The binder covers a helical surface of RNA polymerase subunit sigma-24 from Lewinellaceae, where nonpolar and aromatic side chains lie among charged and polar ones. All structures and effects on binding below are a model's plausible guesses, not measured results.

Target sequence: MAATSSPENLPPPPSLSDAALAQEINAGNERLLGELYNRYAGKIYYKCLGMMKDAGVAQDMAHDVFIKVSLNLHRYQGTADLSFWIYAITYNHCIAQLKKDKRLRFGPIDENADREDEGDIELEAKVISDLRLTQLKRVLQQLRPDEAILLTMRYQDGMSVKQIAAILKLGESAVKMRLKRGRSHLAKLMNDLDDE

Starting binder, 81 residues: ESPPSPLVRRVVRILAEILKELLSSKFHNINSGFIFKKIVKQVLKFLYENTDMSKEEVKKALIKLFEESGFYDKFKDFLDL

Predicted structure:
Amino acid sequence: MAATSSPENLPPPPSLSDAALAQEINAGNERLLGELYNRYAGKIYYKCLGMMKDAGVAQDMAHDVFIKVSLNLHRYQGTADLSFWIYAITYNHCIAQLKKDKRLRFGPIDENADREDEGDIELEAKVISDLRLTQLKRVLQQLRPDEAILLTMRYQDGMSVKQIAAILKLGESAVKMRLKRGRSHLAKLMNDLDDE
Amino acid sequence: ESPPSPLVRRVVRILAEILKELLSSKFHNINSGFIFKKIVKQVLKFLYENTDMSKEEVKKALIKLFEESGFYDKFKDFLDL
Repeated sequence: MAATSSPENLPPPPSLSDAALAQEINAGNERLLGELYNRYAGKIYYKCLGMMKDAGVAQDMAHDVFIKVSLNLHRYQGTADLSFWIYAITYNHCIAQLKKDKRLRFGPIDENADREDEGDIELEAKVISDLRLTQLKRVLQQLRPDEAILLTMRYQDGMSVKQIAAILKLGESAVKMRLKRGRSHLAKLMNDLDDE
Repeated sequence: ESPPSPLVRRVVRILAEILKELLSSKFHNINSGFIFKKIVKQVLKFLYENTDMSKEEVKKALIKLFEESGFYDKFKDFLDL
């Protein structure tokens, strides 16, 4: 006798907001950690892959991050989106590893980068907003890790300068200047790709 | 003196759910010993930082969880602390 349950007869599960999901897990419904994993495991993995540039290492880092998220979810206060909280843990974990491997430093700010043409700023912002996944992948291979991390946090993840400063333990002015330099370098790389 | 704190009981339940996700069929071909070692290390650190449990109390709680879940034989070599 075959089971008659089919996927079309099951209603989709109610979609909890991320905040409601975290609240339910923290209230004792730990079975919902599977749903948290389903929402975030891929996102965490691809952030780790972008930083670590090695699939095996990225998988190991993503497992570490999910364990950290799960154990520390009670510390999520709901004042920011859960995604930003999870991504903060992700960035902190991967950045610590990159520093340990001597693959990341936040170097001095170039004094010449303080002088910017207004047109260059607007063009740089437009270039970043128009990036497609394929172009982004190619350009990220050519950026320094500190530049790629900052641009990803700001433009892909939508983090504010204040949030980025807190995660990277930099001053807000330093974040703004590094983003400005990163935008300029990205625009130069995009122009160089077009010439080739 | 008393039953494990509510935090310890919740951490044990969280671990059970993490293990179910990480040891599903997708992870059969991954080095499960390495994943278990990572989990034990992070759990010990977390409990040491957030409770006054001894190392032996934490180890006993983890053994009980893994026996109940059927993972003890895979995991016992990583509980040697």

The start has no reliably placed pose on the target and serves as the first working design. Substitutions are always in the binder.

If E17->D + L22->E is introduced, the predicted verdict for binding is impairment. Both substitutions sit in helix 1, one shortening an acid and the other putting a charge in place of a leucine. Neither design docks convincingly, so contacts cannot explain the drop. The start is kept.

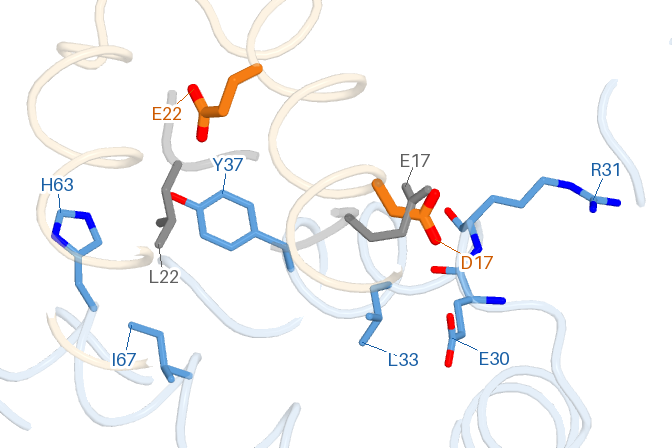
E17->D + L22->E near target E30, R31, L33, Y37, H63 and I67, with old side chains gray, new ones orange and target residues blue. Only one of the repeated predictions is pictured each time, with dashes for its possible hydrogen bonds; the text counts only contacts that most of the models share.

Introduced into the binder, I30->D + F46->Y + G70->P gives a predicted affinity that is improved, and this becomes the working design. A defined pose appears. Y46, in helix 2, rests on target L71 and hydrogen-bonds to its backbone and to target H74, which suits a ring with a hydroxyl. Loop residues D30 and P70 make no lasting target contact, but no substitution is tested alone, so the credit stays shared.

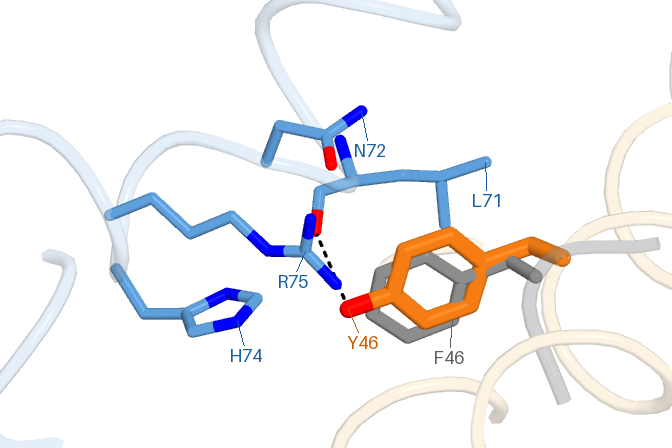
F46->Y beside target L71, N72, H74 and R75.

Status of V11->A + R13->L + F27->M: predicted affinity diminished versus the working design, and the variant is dropped. In helix 1, V11 grazes target L71 and R13 forms a salt bridge with target E30, while loop residue F27 lies against target H63. Afterwards the pose is uncertain. Leucine cannot keep the salt bridge, though any of the three changes could be responsible.

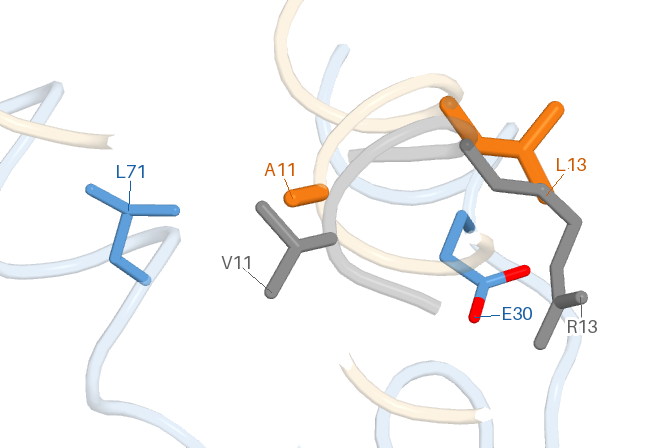
R13->L and V11->A with target E30 and L71, the variant laid onto the earlier design's pose.

With E21->R, the predicted verdict is improvement, and the arginine is carried forward. Old and new side chains both lie on target G34 and Y37 from helix 1, and binder I18 now also meets target F66. Arginine's longer hydrocarbon stem may cover this uncharged patch better than glutamate does.

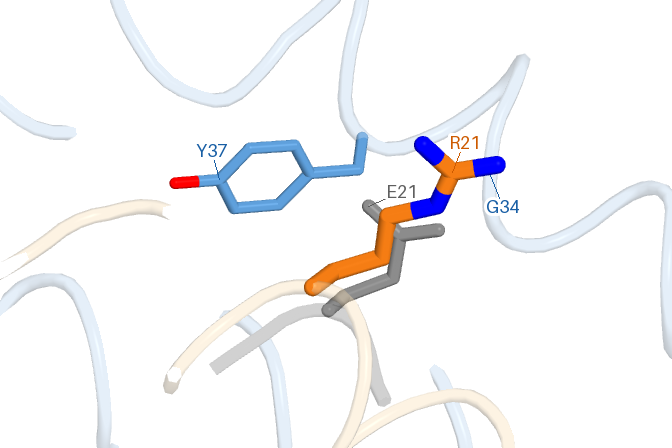
E21->R against target G34 and Y37.

E17->V gives a modelled affinity that is compromised, so E17 stays. The glutamate contacts target E30, R31 and L33, whereas valine sits against target L33, G34 and Y37 in a shifted pose. Binder R10, R13 and I14 find new contacts, but R13 loses its salt bridge to target E30, and binder I14 and I18 leave target L33 and S70 respectively. The long acid may help keep helix 1 in register.

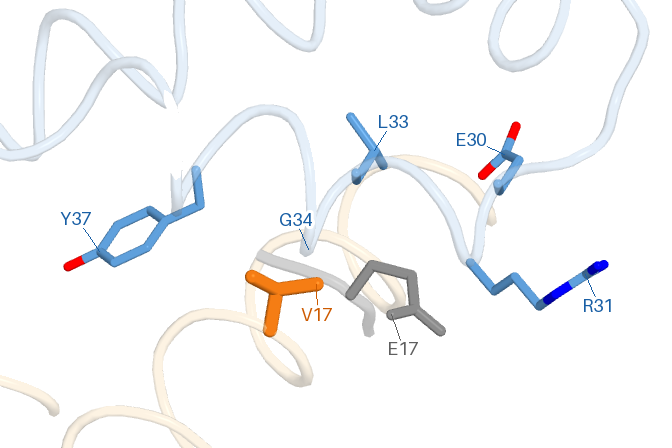
E17->V among target E30, R31, L33, G34 and Y37.

Status of I35->L: predicted affinity about level with the working design, which is left as it is. In helix 2, isoleucine leans on target H63 and leucine only brushes it, while binder I18 loses target F66. These contacts appear to matter little here.

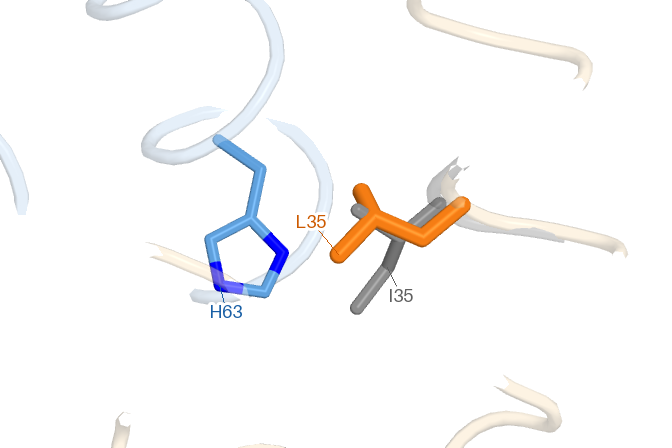
I35->L next to target H63.

If F27->T + Q42->G is introduced, the predicted verdict is severe impairment, and the pair is discarded. F27 lies on target Q59 and H63, and Q42 on target I67; the variant has no dependable pose. Both substitutions remove contact surface, and glycine may also loosen helix 2, but their shares cannot be separated.

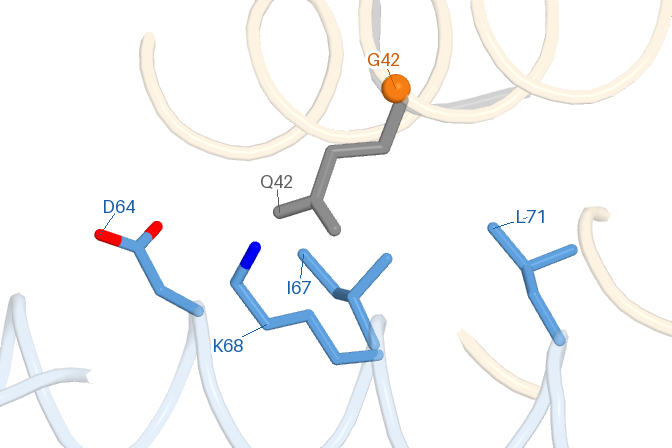
Q42->G near target D64, I67, K68 and L71, the variant laid onto the earlier design's pose.

Introduced together, R13->S + I18->V + Y46->R give a predicted affinity that is badly compromised, and none is kept. They alter the salt bridge to target E30, the packing on target F66, I67 and S70, and the ring that engages target L71 and H74. The model no longer places the binder with confidence, plausibly because both helices lose support at once.

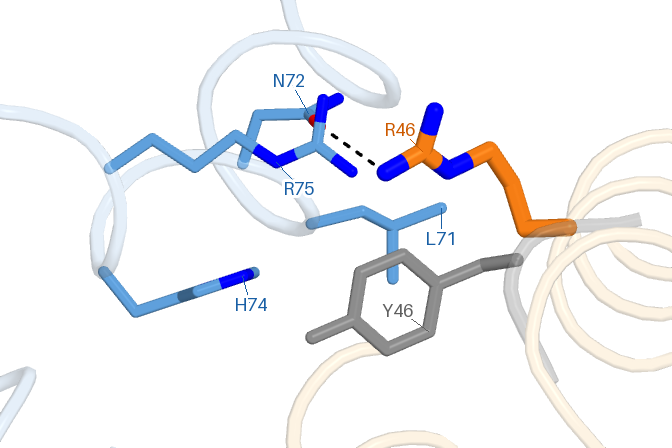
Y46->R beside target L71, N72, H74 and R75.

Status of N50->D: predicted affinity greatly diminished, so N50 remains. This helix 2 asparagine hydrogen-bonds to target R75. An acid might seem a natural partner for arginine, yet the pose becomes unreliable. Perhaps a charge held so close to the backbone is poorly placed, though the contacts do not settle this.

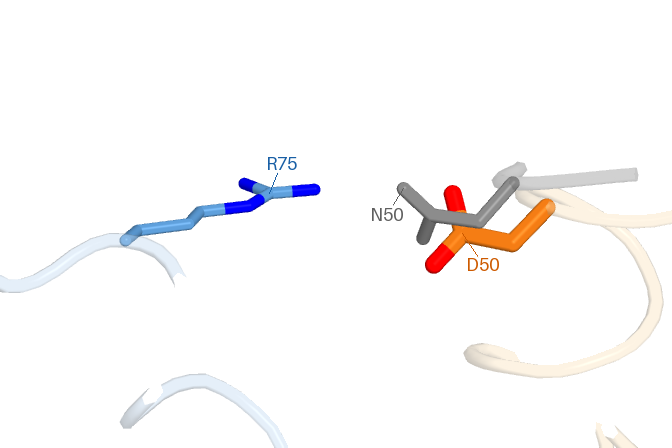
N50->D near target R75.

With Q42->H, the predicted verdict is a large improvement, making this the working design. Glutamine contacts only target I67, whereas histidine packs against target D64, I67 and K68 and hydrogen-bonds to D64. A flat ring with polar nitrogens seems well matched to a nonpolar spot flanked by charges. Binder K38 gains target I67 while giving up a hydrogen bond to the target D60 backbone, and binder F27 leaves target H63.

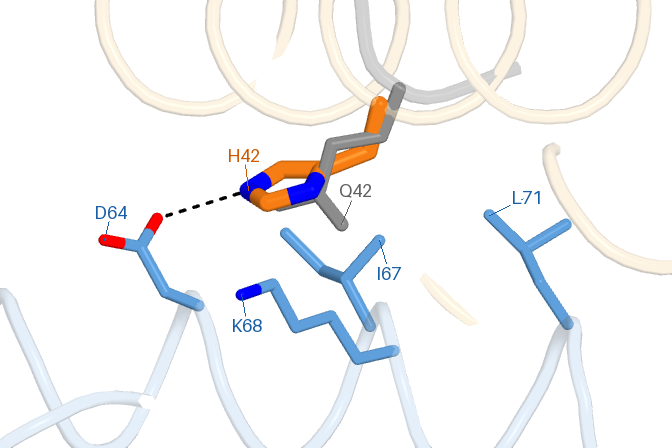
Q42->H among target D64, I67, K68 and L71.

I39->L gives a computed affinity that is compromised, and I39 is retained. Either isomer packs on target I67 from helix 2. The difference shows at binder K38, which loses target I67 and its salt bridge with target D60, gaining only a hydrogen bond to the D60 backbone. The branching at position 39 may therefore influence how its neighbor sits.

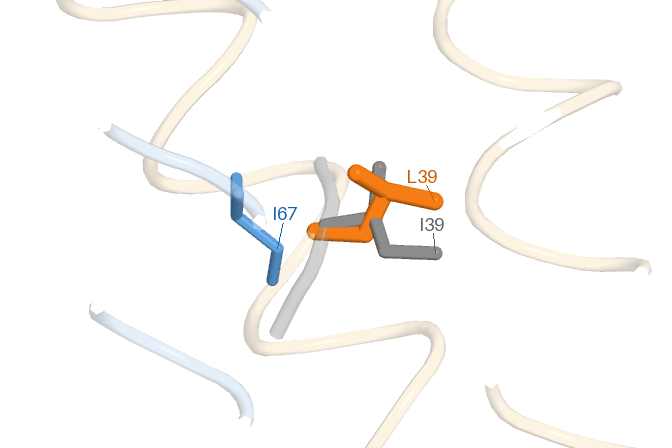
I39->L against target I67.

Status of L22->R: predicted affinity sharply diminished, and the variant is set aside. L22 nestles among target Y37, H63 and I67, and with arginine no trustworthy pose remains. This largely nonpolar site probably resists burying a charge, consistent with the earlier variant containing L22->E.

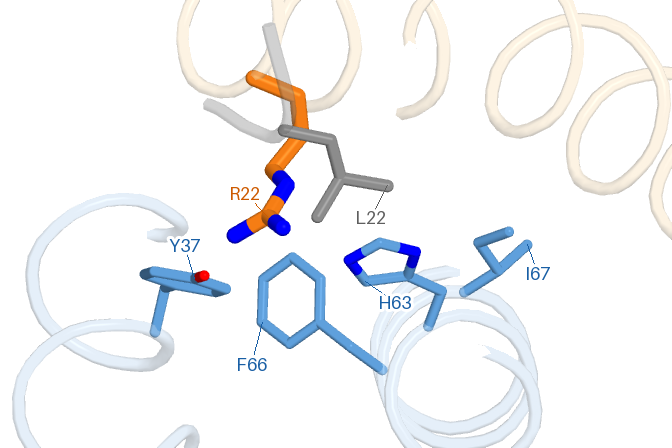
L22->R near target Y37, H63, F66 and I67, the variant laid onto the earlier design's pose.

If E17->K is introduced, the predicted verdict is severe impairment, so glutamate stays again. Its contacts with target E30, R31 and L33 give way to an uncertain pose. Lysine may be repelled by target R31 and binder R13. Since valine also fares worse, both length and negative charge seem useful here.

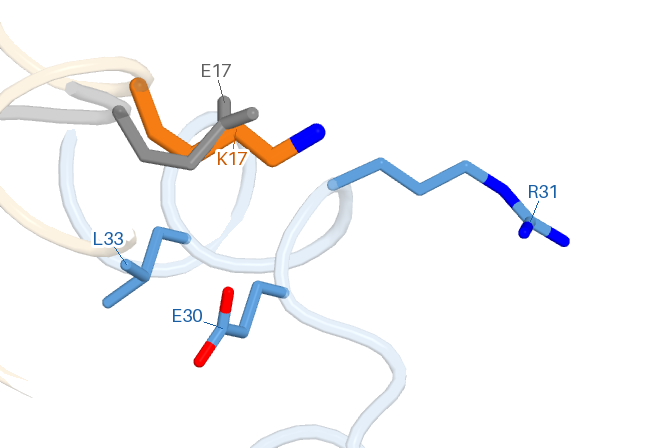
E17->K near target E30, R31 and L33.

Introduced into the binder, R21->I + I35->L gives a predicted affinity that is improved, and both are carried forward. I21 gives up arginine's hydrogen bond to target N38 but keeps target G34 and Y37 and adds target L33 and F66. L35 just grazes target H63, where I35 by now has no stable contact, and binder K38 loses its salt bridge with target D60. Because I35->L alone was neutral in an earlier background, fuller nonpolar packing at position 21 is the likelier cause.

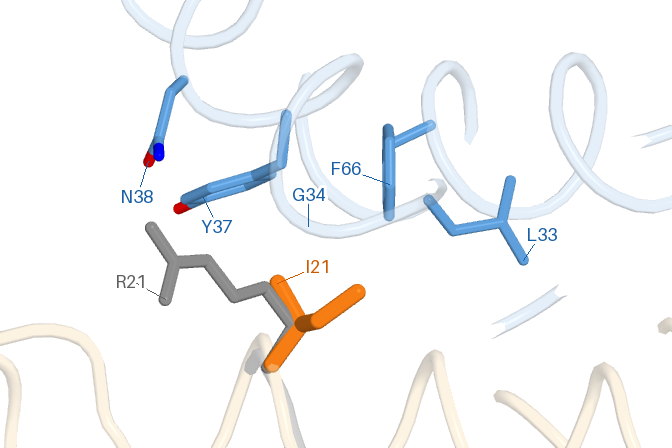
R21->I among target L33, G34, Y37, N38 and F66.

Status of N50->E: predicted affinity essentially retained, and the working design keeps N50. The hydrogen bond to target R75 becomes a salt bridge, while binder I18 loses target F66. Negative charge is thus tolerated here, and glutamate's extra reach may be what aspartate lacked.

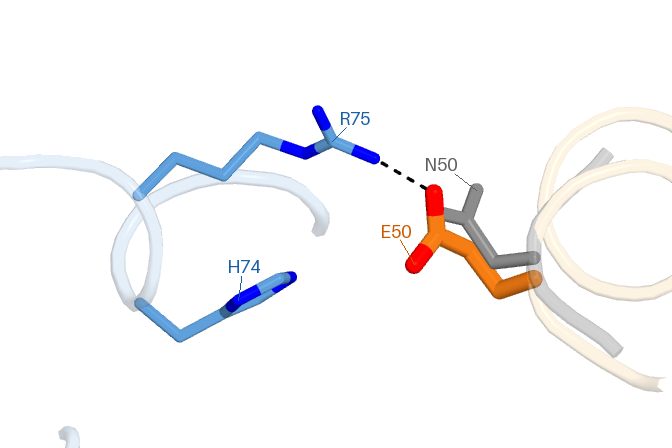
N50->E beside target H74 and R75.

With I18->V + N50->E, the predicted verdict is impairment, and neither is adopted. E50 again pairs with target R75. V18 keeps target F66 but no longer reaches target I67 or S70, and binder I14 loses target L33, although binder R10 gains a hydrogen bond and packing with target H74. As N50->E alone is neutral, the shorter side chain at position 18 probably accounts for the loss.

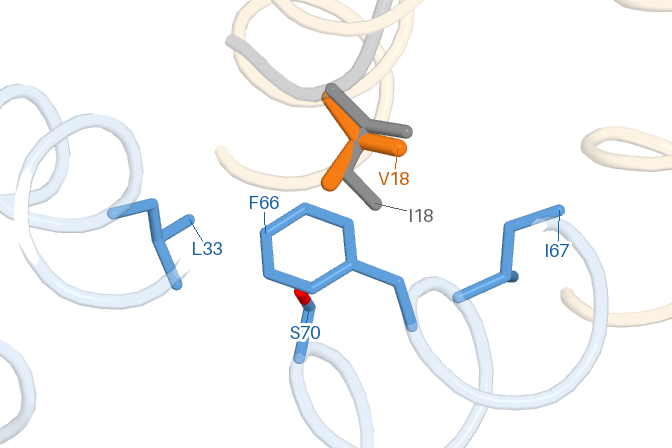
I18->V near target L33, F66, I67 and S70.

R10->K gives a predicted affinity that is roughly conserved, so R10 stays. In helix 1, arginine only skims target E30, L71 and H74, and lysine skims target N26 and E30. Binder F27 gains target A41 and backbone hydrogen bonds to target Q59 and H63, while binder R13 packs less on target E30. Position 10 appears peripheral.

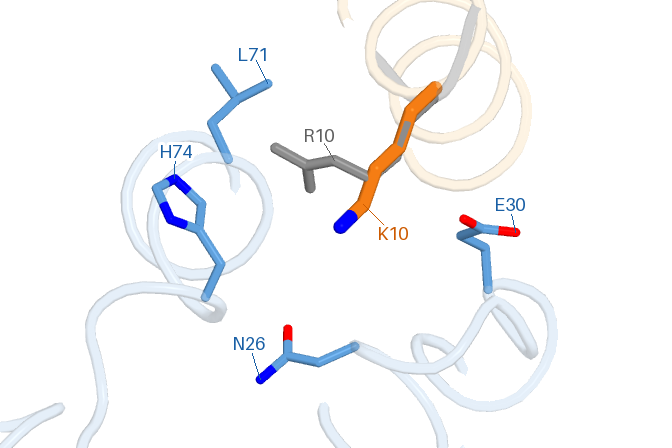
R10->K near target N26, E30, L71 and H74.

The best design overall carries E21->I + I30->D + I35->L + Q42->H + F46->Y + G70->P. It has a confidently modelled interface and is predicted to bind far better than the start.

Final sequence: ESPPSPLVRRVVRILAEILKILLSSKFHNDNSGFLFKKIVKHVLKYLYENTDMSKEEVKKALIKLFEESPFYDKFKDFLDL

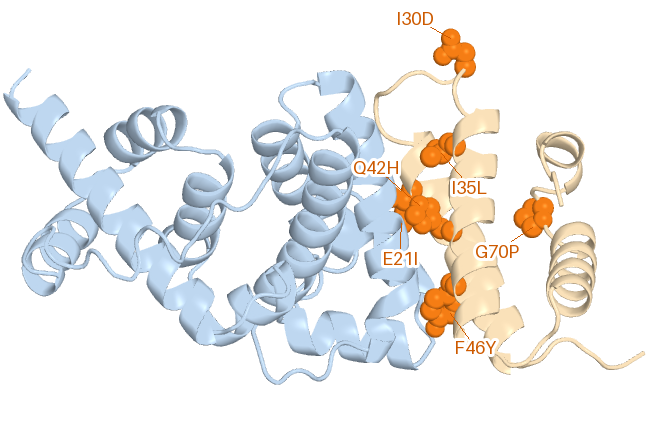
The whole final complex, with the target pale blue, the binder pale orange and side chains that differ from the start as orange spheres.

For this target, the predictions favor two helices with a closely fitted nonpolar center. On binder helix 1, I14, I18, I21 and L22 cover target L33, Y37, F66, I67 and S70. On helix 2, I39 and V43 meet target I67 and L71. Isoleucine is preferred to valine at 18 and to leucine at 39.

Around this center, they favor binder rings that both pack and hydrogen-bond: H42 at target D64 and Y46 at target H74. At the rim, binder R13 pairs with target E30, binder K38 with target D64, and binder E17 lies against target E30 and R31. Binder position 50 takes asparagine or glutamate opposite target R75, and positions 10 and 35 accept conservative swaps.

The predictions disfavor a charge at binder position 22, valine or lysine at 17, and aspartate at 50. Replacing binder R13, F27 or Y46 also looks risky, although those losses come only in combination with other substitutions.